# Minibinder substitutions against a DUF305 protein

The target is a DUF305 domain-containing protein from Nonomuraea.

Target sequence: MGQTPQPTVASDVRFAEAMIPHHRQALEMTSLVDDRTTTPAIRLFARQIAAAQNPEIKTMTGWLAELGRTPPAEHEHGGPAAGYGMATEAEMNALRAAKGGAFDRLFLRLMTRHHEGAVKMAGEQLAAGRDQRMRLLAKDVYSGQSIEIARMRKVLDSLPA

Starting minibinder: MARRRRRRRYRRLVRKYRREIRRLFRELVRTNPELARELIRLYREAKDGDDFAIKAKEYVHSQDMSERALKLYYRMKSTYLALRYAEAQLR

Structure prediction before any mutation:
Amino acid sequence: MGQTPQPTVASDVRFAEAMIPHHRQALEMTSLVDDRTTTPAIRLFARQIAAAQNPEIKTMTGWLAELGRTPPAEHEHGGPAAGYGMATEAEMNALRAAKGGAFDRLFLRLMTRHHEGAVKMAGEQLAAGRDQRMRLLAKDVYSGQSIEIARMRKVLDSLPA
Amino acid sequence: MARRRRRRRYRRLVRKYRREIRRLFRELVRTNPELARELIRLYREAKDGDDFAIKAKEYVHSQDMSERALKLYYRMKSTYLALRYAEAQLR
Repeated sequence: MGQTPQPTVASDVRFAEAMIPHHRQALEMTSLVDDRTTTPAIRLFARQIAAAQNPEIKTMTGWLAELGRTPPAEHEHGGPAAGYGMATEAEMNALRAAKGGAFDRLFLRLMTRHHEGAVKMAGEQLAAGRDQRMRLLAKDVYSGQSIEIARMRKVLDSLPA
Repeated sequence: MARRRRRRRYRRLVRKYRREIRRLFRELVRTNPELARELIRLYREAKDGDDFAIKAKEYVHSQDMSERALKLYYRMKSTYLALRYAEAQLR
């Protein structure tokens, strides 16, 4: 029963290559918060999301580098993350232009959909992926972002129409 | 030979990650003792590491935490996941 690493399969690489730009867009969305709203719940979500997702990006980029692969570039969005709830450029522009309550509602709606895509992607990794490090990360993303989705929905439901 | 070097490497990583987690936890005790106490309580009560991770995340999200405390928590979590992987290599 020697220590044999699980063989890396294509779905492991696809997970990291898709989740990195997916996370980077979430960080871009959180970066908009301080200048656009003073609502405490929204500012707290931004801090929580950024604090969680920055080290997750480092885990995935480091893992790809260990495989001799070039991680997705920092300015690269979309591509393999398409279909996982990414905000479109039009939606990002709308978010950048919004302030106050309009910003709050749009941020929560877009970030919830974005998180739902991450949970889907993590679930697919848990079903098909073999790499132990990527499976540990995916498990943590799945449960953690599911908690965040529930909390964001609760806040969205409590906001004025 | 390669197997022996690989195992020595992972033993060193385990010691490194445990030291780092202890260092980060001491900083958390100093800067947010309530979170530190609650993490200990949740760790003792949890059925396993997955149960602990969920309960800890729920608590952290229920609190209005400073950016510093959140960064400490997530650095500890990231280091803990790396530790679990390194330990698995040593079985």

Every structure and outcome here is a computer prediction, not a laboratory measurement.

## Trial 1: S62D

Is predicted binding lost with S62D? No, it improves on the starting design.

The binder's S62, in helix 3, only grazes the target's R151. Aspartate forms a salt bridge with that arginine, and the closer engagement probably helps, although nearby contacts also rearrange. This variant becomes the incumbent, the best design so far and the base for further substitutions.

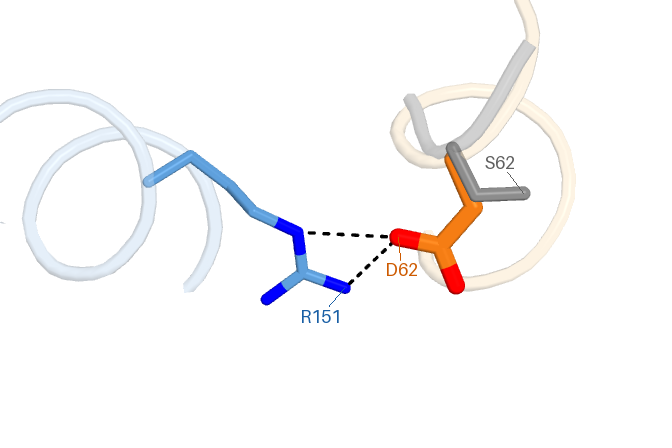
S62D is shown beside R151, with the old side chain in gray, the new one in orange and the target's residue in blue. Here and below, any dashes link polar atoms that lie close in one sampled model; some don't hold up in repeat predictions, and the text doesn't count them.

## Trial 2: E67L

In which direction does E67L shift predicted affinity? Downward, and steeply.

The binder's E67, in helix 4, brushes the target's R47, while leucine makes no lasting contact. The binder's K57 also loses a hydrogen bond to the target's S143. Glutamate may offer useful attraction to the arginine, but these small changes do not explain so large a drop. The incumbent stays.

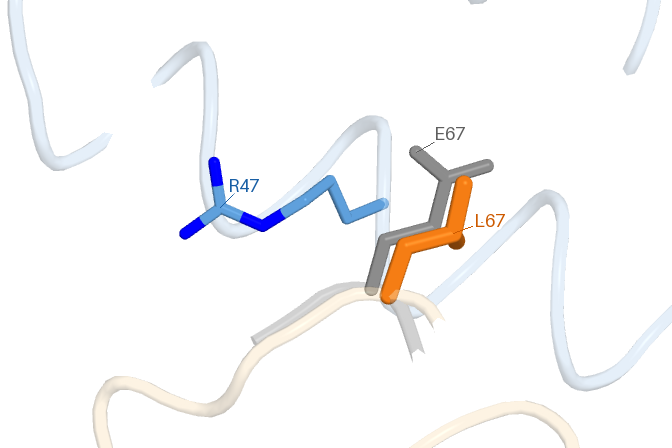
E67L is shown with the target's R47.

## Trial 3: L70F

Is L70F positive, negative or null for affinity? Null, most likely.

The binder's L70, in helix 4, rests against the target's R47 and Q48. Phenylalanine keeps these contacts and reaches the target's L44 too, while some helix 3 contacts fade. The site seems to have room for a larger hydrophobic group without rewarding it, and leucine is retained.

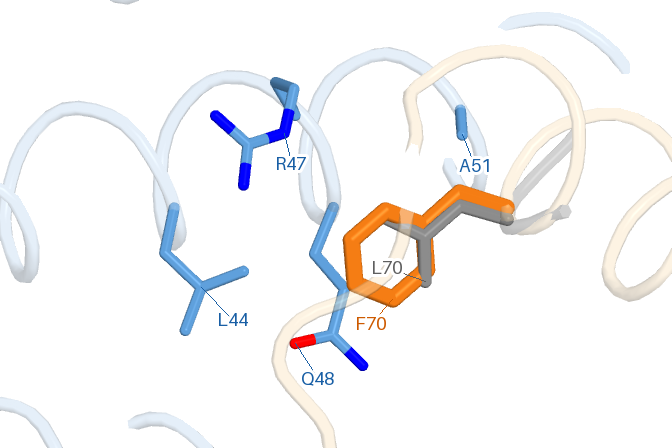
L70F is shown with the target's L44, R47, Q48 and A51.

## Trial 4: K57M

Is K57M a gain, a loss or neutral for predicted binding? It is neutral.

In the incumbent, helix 3's K57 forms a salt bridge with the target's D140, hydrogen-bonds to the D140 backbone and to S143, and touches G144. Methionine gives up the polar bonds and lies against S143 and G144. A long, flexible side chain appears to suffice here without a charge. The substitution is not kept.

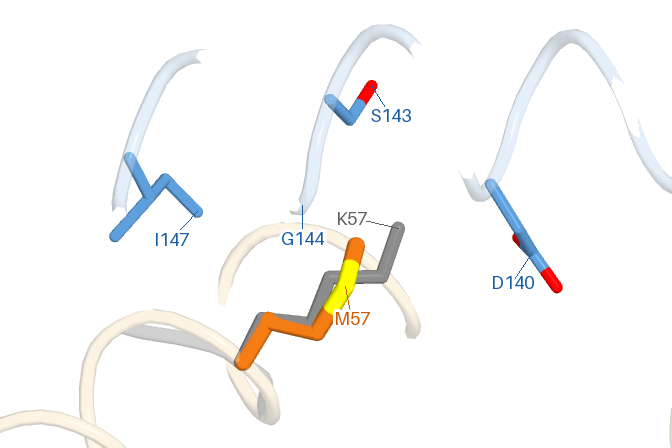
K57M is shown with the target's D140, S143, G144 and I147.

## Trial 5: L70E

What would you expect from L70E? Expect much weaker binding.

With glutamate replacing the binder's leucine against the target's R47 and Q48, the complex can no longer be modelled reliably. An acid near an arginine might look attractive, but leucine seems to use the nonpolar stems of these target side chains, where a charge would be costly to shield from water. The incumbent stands.

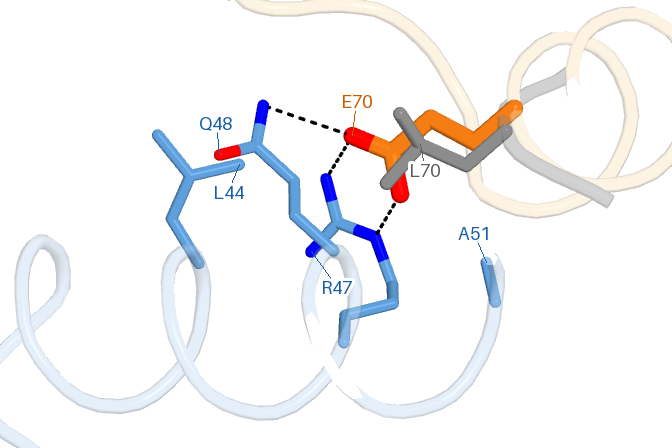
L70E is shown with the target's L44, R47, Q48 and A51.

## Trial 6: K77E/Q89V

Is the K77E/Q89V variant predicted to bind worse? No, about equally.

Both positions lie in helix 4. The binder's K77 forms salt bridges with the target's E56 and D140, whereas glutamate puts a like charge near D140. Valine at 89 drops a hydrogen bond to the target's Q132. The contacts suggest a penalty that does not appear, so these bonds may be dispensable, though neither substitution is tested alone. Neither is kept.

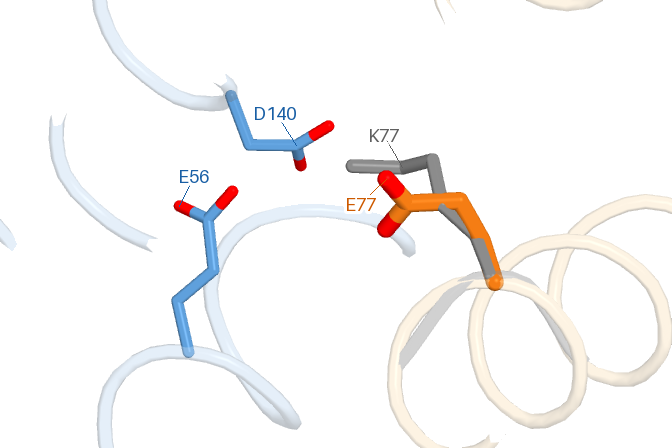
K77E is shown with the target's E56 and D140.

## Trial 7: Y74L/A88P

Is predicted binding lost with Y74L/A88P? Yes, it declines sharply.

The binder's Y74, in helix 4, covers the target's A51 and A52, and A88, near the end of that helix, lightly touches the target's Q132. The variant has no dependable modelled position on the target. Leucine may cover the alanines poorly, and proline may disrupt the helix, but the blame cannot be divided. Both are discarded.

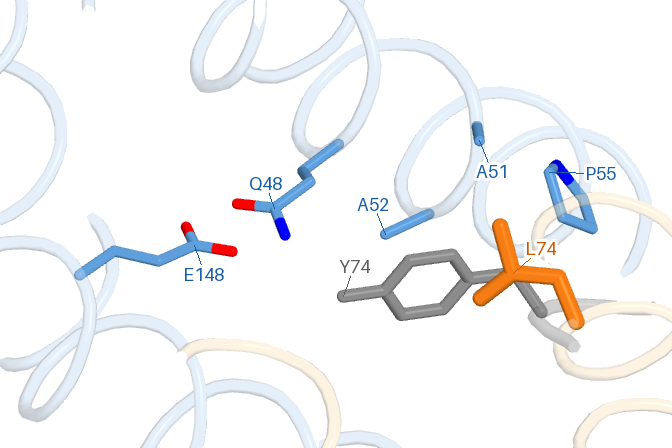
Y74L is shown with the target's Q48, A51, A52, P55 and E148.

## Trial 8: L70I

Which way does L70I move affinity? Neither way; affinity is predicted to stay about level.

Isoleucine meets the target's R47 and Q48 as leucine does. Nearby, the binder's E67 gains contact with R47, while its D64 loses a salt bridge to the same arginine. Together with L70F and L70E, this suggests that hydrophobic character matters more than exact shape at 70. The incumbent keeps its leucine.

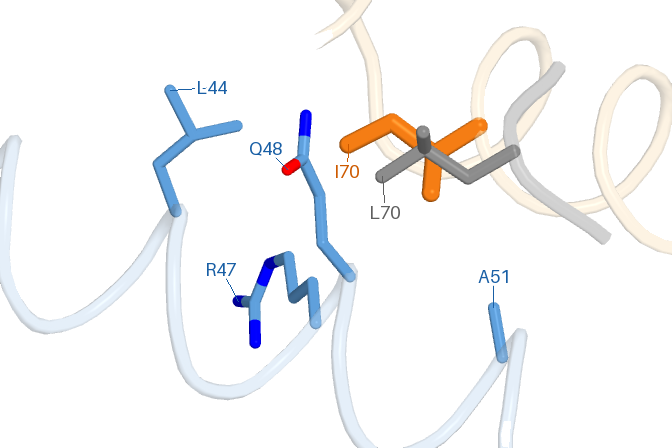
L70I is shown with the target's L44, R47, Q48 and A51.

## Trial 9: R84M/A88R

Would you rate R84M/A88R as positive, negative or null for affinity? Null, in the prediction.

Late in helix 4, the binder's R84 sits near the like-charged target residue K139, and methionine instead contacts the target's L136. Arginine at 88 turns alanine's glancing contact with the target's Q132 into a hydrogen bond and also reaches L136. The chemistry looks favorable, yet the added contacts bring no clear benefit, and the pair is dropped.

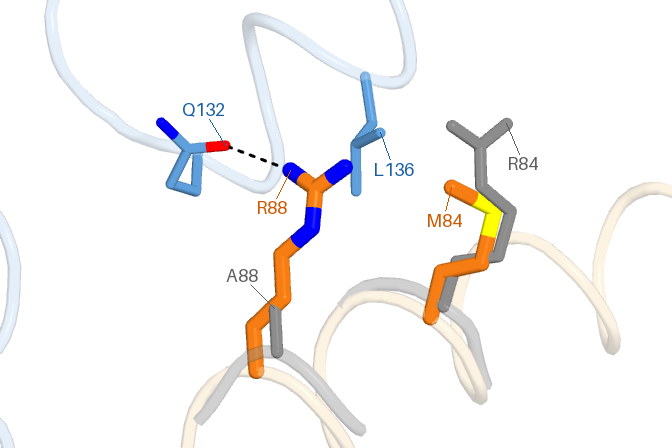
R84M and A88R are shown with the target's Q132 and L136.

## Trial 10: Y74R

Does Y74R count as a gain, a loss or neutral for binding? It is a large predicted loss.

Arginine replaces the binder's ring over the target's A51 and A52, and no convincing bound arrangement emerges. Alanines leave a shallow, nonpolar surface that suits a flat ring and offers a charge no partner. Since this substitution stands alone, it points to Y74 as a likely anchor. Tyrosine stays.

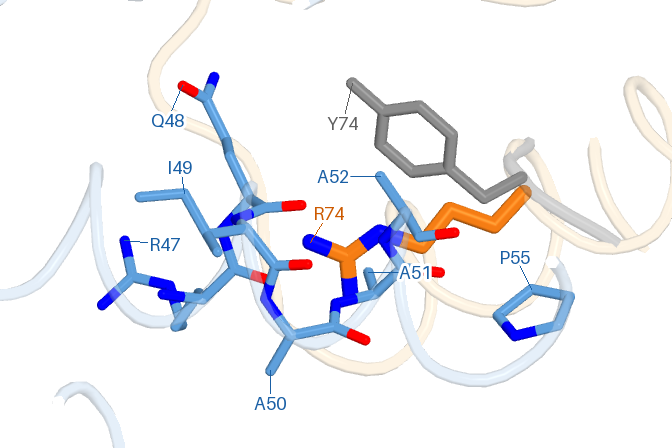
Y74R is laid onto the earlier design's pose, with the target's R47 through A52 and P55.

## Trial 11: A88L/Q89L

What should happen to binding with A88L/Q89L? Expect it to be roughly unchanged.

The binder's L88 only skims the target's Q132 and L136, and L89 loses glutamine's hydrogen bond to Q132. The binder's Y85 picks up contact with L136. The tip of helix 4 seems too loosely engaged for extra hydrophobic bulk to pay, and the incumbent is unchanged.

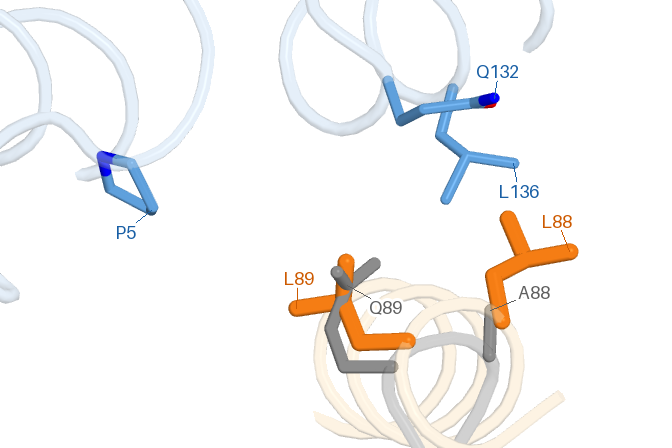
A88L and Q89L are shown with the target's P5, Q132 and L136.

## Trial 12: K77L

Is the K77L variant expected to bind worse? Yes, far worse.

Leucine loses the lysine's salt bridges to the target's E56 and D140 and hardly reaches D140. Lost bridges cannot be the whole explanation, because K77E/Q89V gives them up with little effect. This acidic site may need a polar side chain and tolerate a branched hydrophobic one poorly, but the contacts leave the cause unsettled. Lysine is retained.

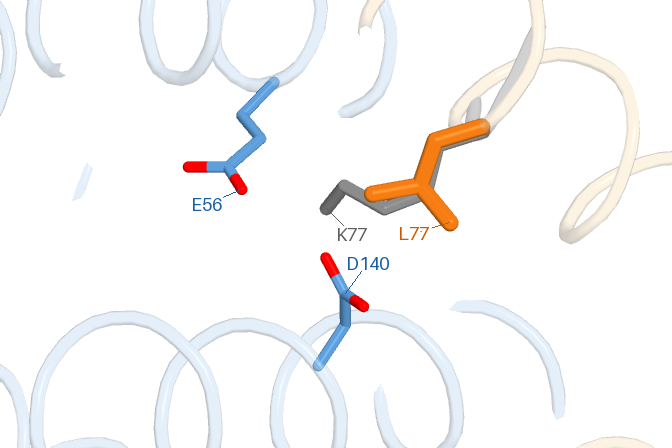
K77L is shown with the target's E56 and D140.

## Trial 13: Y85W

Does Y85W cost any predicted binding? No, binding is modelled as stronger.

The binder's Y85, in helix 4, lies against the target's Q132 and R133, and tryptophan keeps the same partners. Its broader ring may cover them more fully, and aromatic faces generally pair well with arginine, though no new contact confirms this. S62D/Y85W becomes the incumbent.

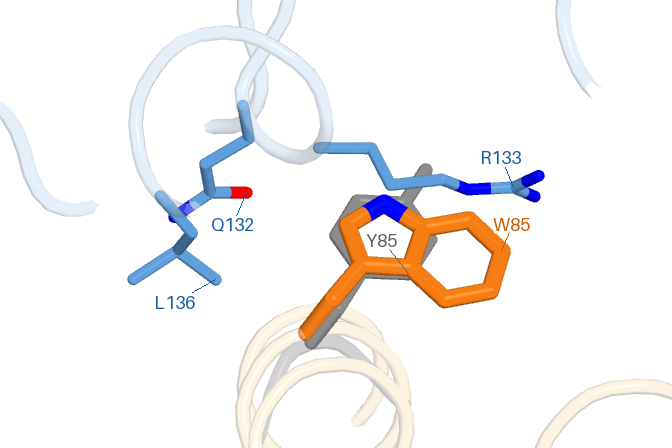
Y85W is shown with the target's Q132, R133 and L136.

## Trial 14: H61I/Y73F

In which direction does H61I/Y73F shift affinity? Upward; affinity is predicted to rise.

The binder's H61, in helix 3, hydrogen-bonds to the target's Q48 and E148 and touches I147. Isoleucine gives up those bonds and nestles against Q48, I147 and R151, while the binder's Y74 gains a hydrogen bond to Q48. Position 73, in helix 4, makes no persistent target contact as either residue.

Better nonpolar packing at 61 is plausible, but an indirect effect of Y73F cannot be excluded. Both substitutions join the incumbent.

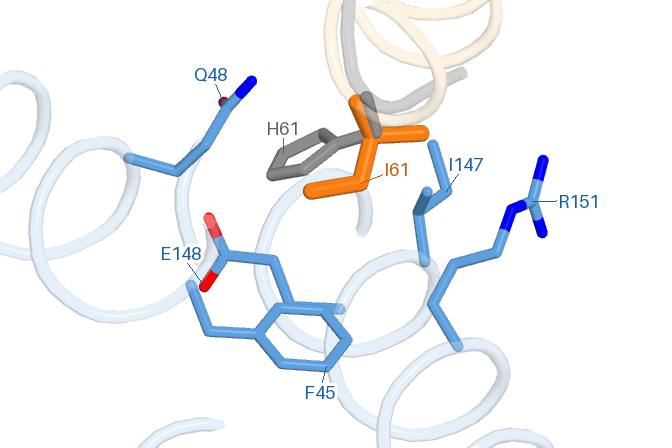
H61I is shown with the target's F45, Q48, I147, E148 and R151.

## Trial 15: D62N/L70K

Is D62N/L70K positive, negative or null for predicted affinity? Strongly negative.

Asparagine removes the binder's charge opposite the target's R151, and lysine puts a positive charge where leucine meets the target's R47 and Q48. The prediction no longer places the binder with any certainty. L70E makes a charge at 70 the natural suspect, but the two effects are not separated here. Neither substitution is carried forward.

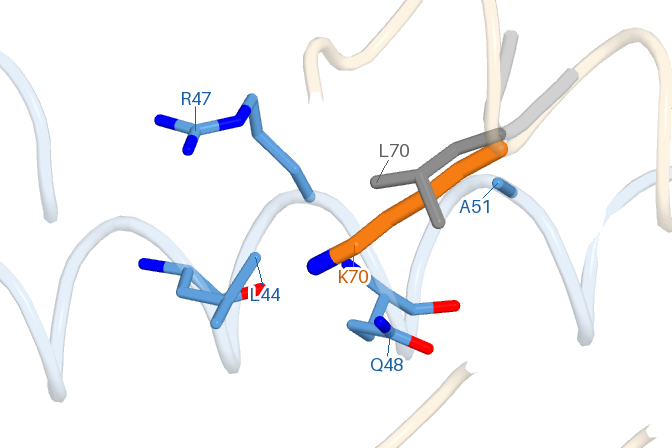
L70K is laid onto the earlier design's pose, with the target's L44, R47, Q48 and A51.

## Trial 16: R6H

Would you label R6H a gain, a loss or neutral? Neutral, for predicted binding.

The binder's R6, in helix 1, makes only faint contact with T4 and P5 in a loop at the target's N-terminus. Histidine makes no consistent contact at all. This fringe of the interface probably contributes little, and the incumbent stays.

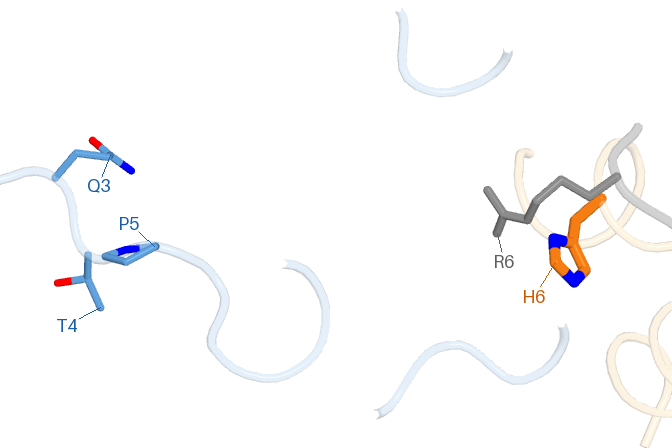
R6H is shown with the target's Q3, T4 and P5.

## Trial 17: D62V

What would you expect from D62V? Expect about the same binding.

Valine loses the salt bridge but still lies against the target's R151. The binder shifts: its D50 leaves the target's K139 for L136, and its I54 moves from the target's S143 to L136 and K139. Both aspartate and valine engage R151 more than the original serine does, so contact may matter more than charge, though the shift may also compensate. Aspartate is kept.

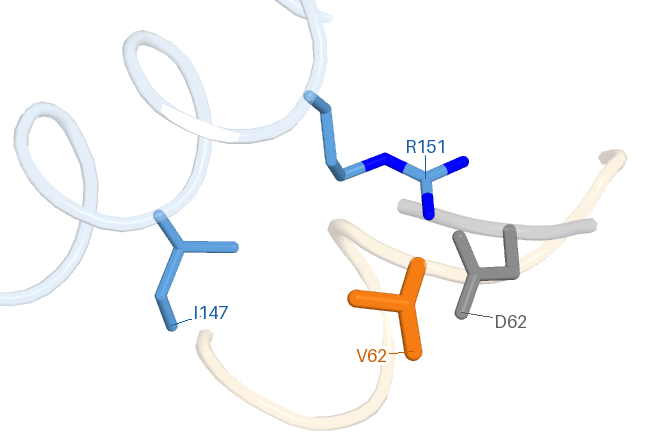
D62V is shown with the target's I147 and R151.

## Trial 18: A82L

Is the A82L variant predicted to bind worse? No, much the same.

The binder's A82, in helix 4, has no regular target partner, whereas leucine reaches the target's R133. The binder's L81 gains contact with the target's L136 and L137, while its K77 fits less closely against the target's D140. These changes may offset one another, and the substitution is not adopted.

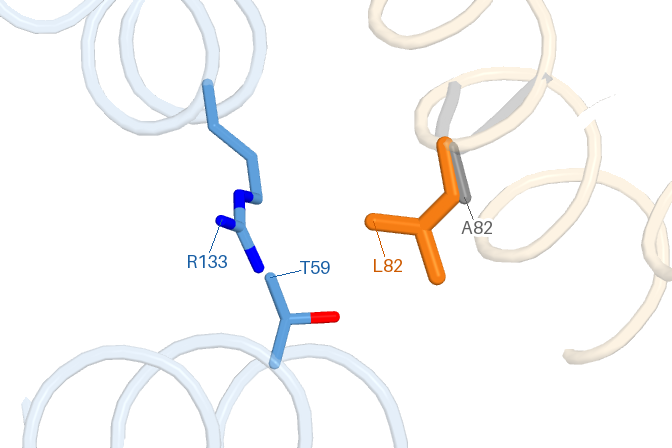
A82L is shown with the target's T59 and R133.

## The best design

The best design overall is H61I/S62D/Y73F/Y85W. It is predicted to bind far better than the starting design, with a confidently modelled interface.

Final sequence: MARRRRRRRYRRLVRKYRREIRRLFRELVRTNPELARELIRLYREAKDGDDFAIKAKEYVIDQDMSERALKLFYRMKSTYLALRWAEAQLR

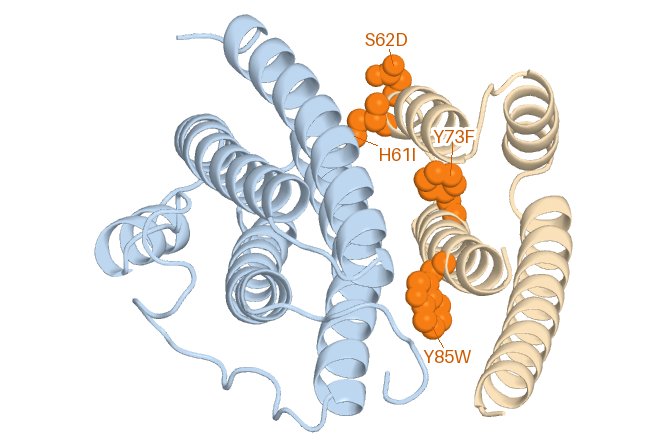
The whole final complex is shown with the target in pale blue, the binder in pale orange and the side chains that differ from the start as orange spheres.

## What this target wants

The predictions favor a binder whose helices 3 and 4 lie against the target's helices. On helix 4, they favor a hydrophobic residue at 70 against the target's R47 and Q48, tyrosine at 74 over A51 and A52, and tryptophan at 85 against Q132 and R133. Position 77, facing the target's D140, appears to need a polar side chain such as lysine.

On helix 3, they favor aspartate at 62 against the target's R151, with valine about as good. Isoleucine at 61, beside the target's Q48 and I147, is supported only together with F73. Position 57 accepts lysine or methionine.

The predictions argue against a charge at 70, arginine at 74, and leucine at 67 or 77. Proline at 88 is suspect but not tested alone. Extra contacts from 82, 84 and 88 bring no clear predicted gain.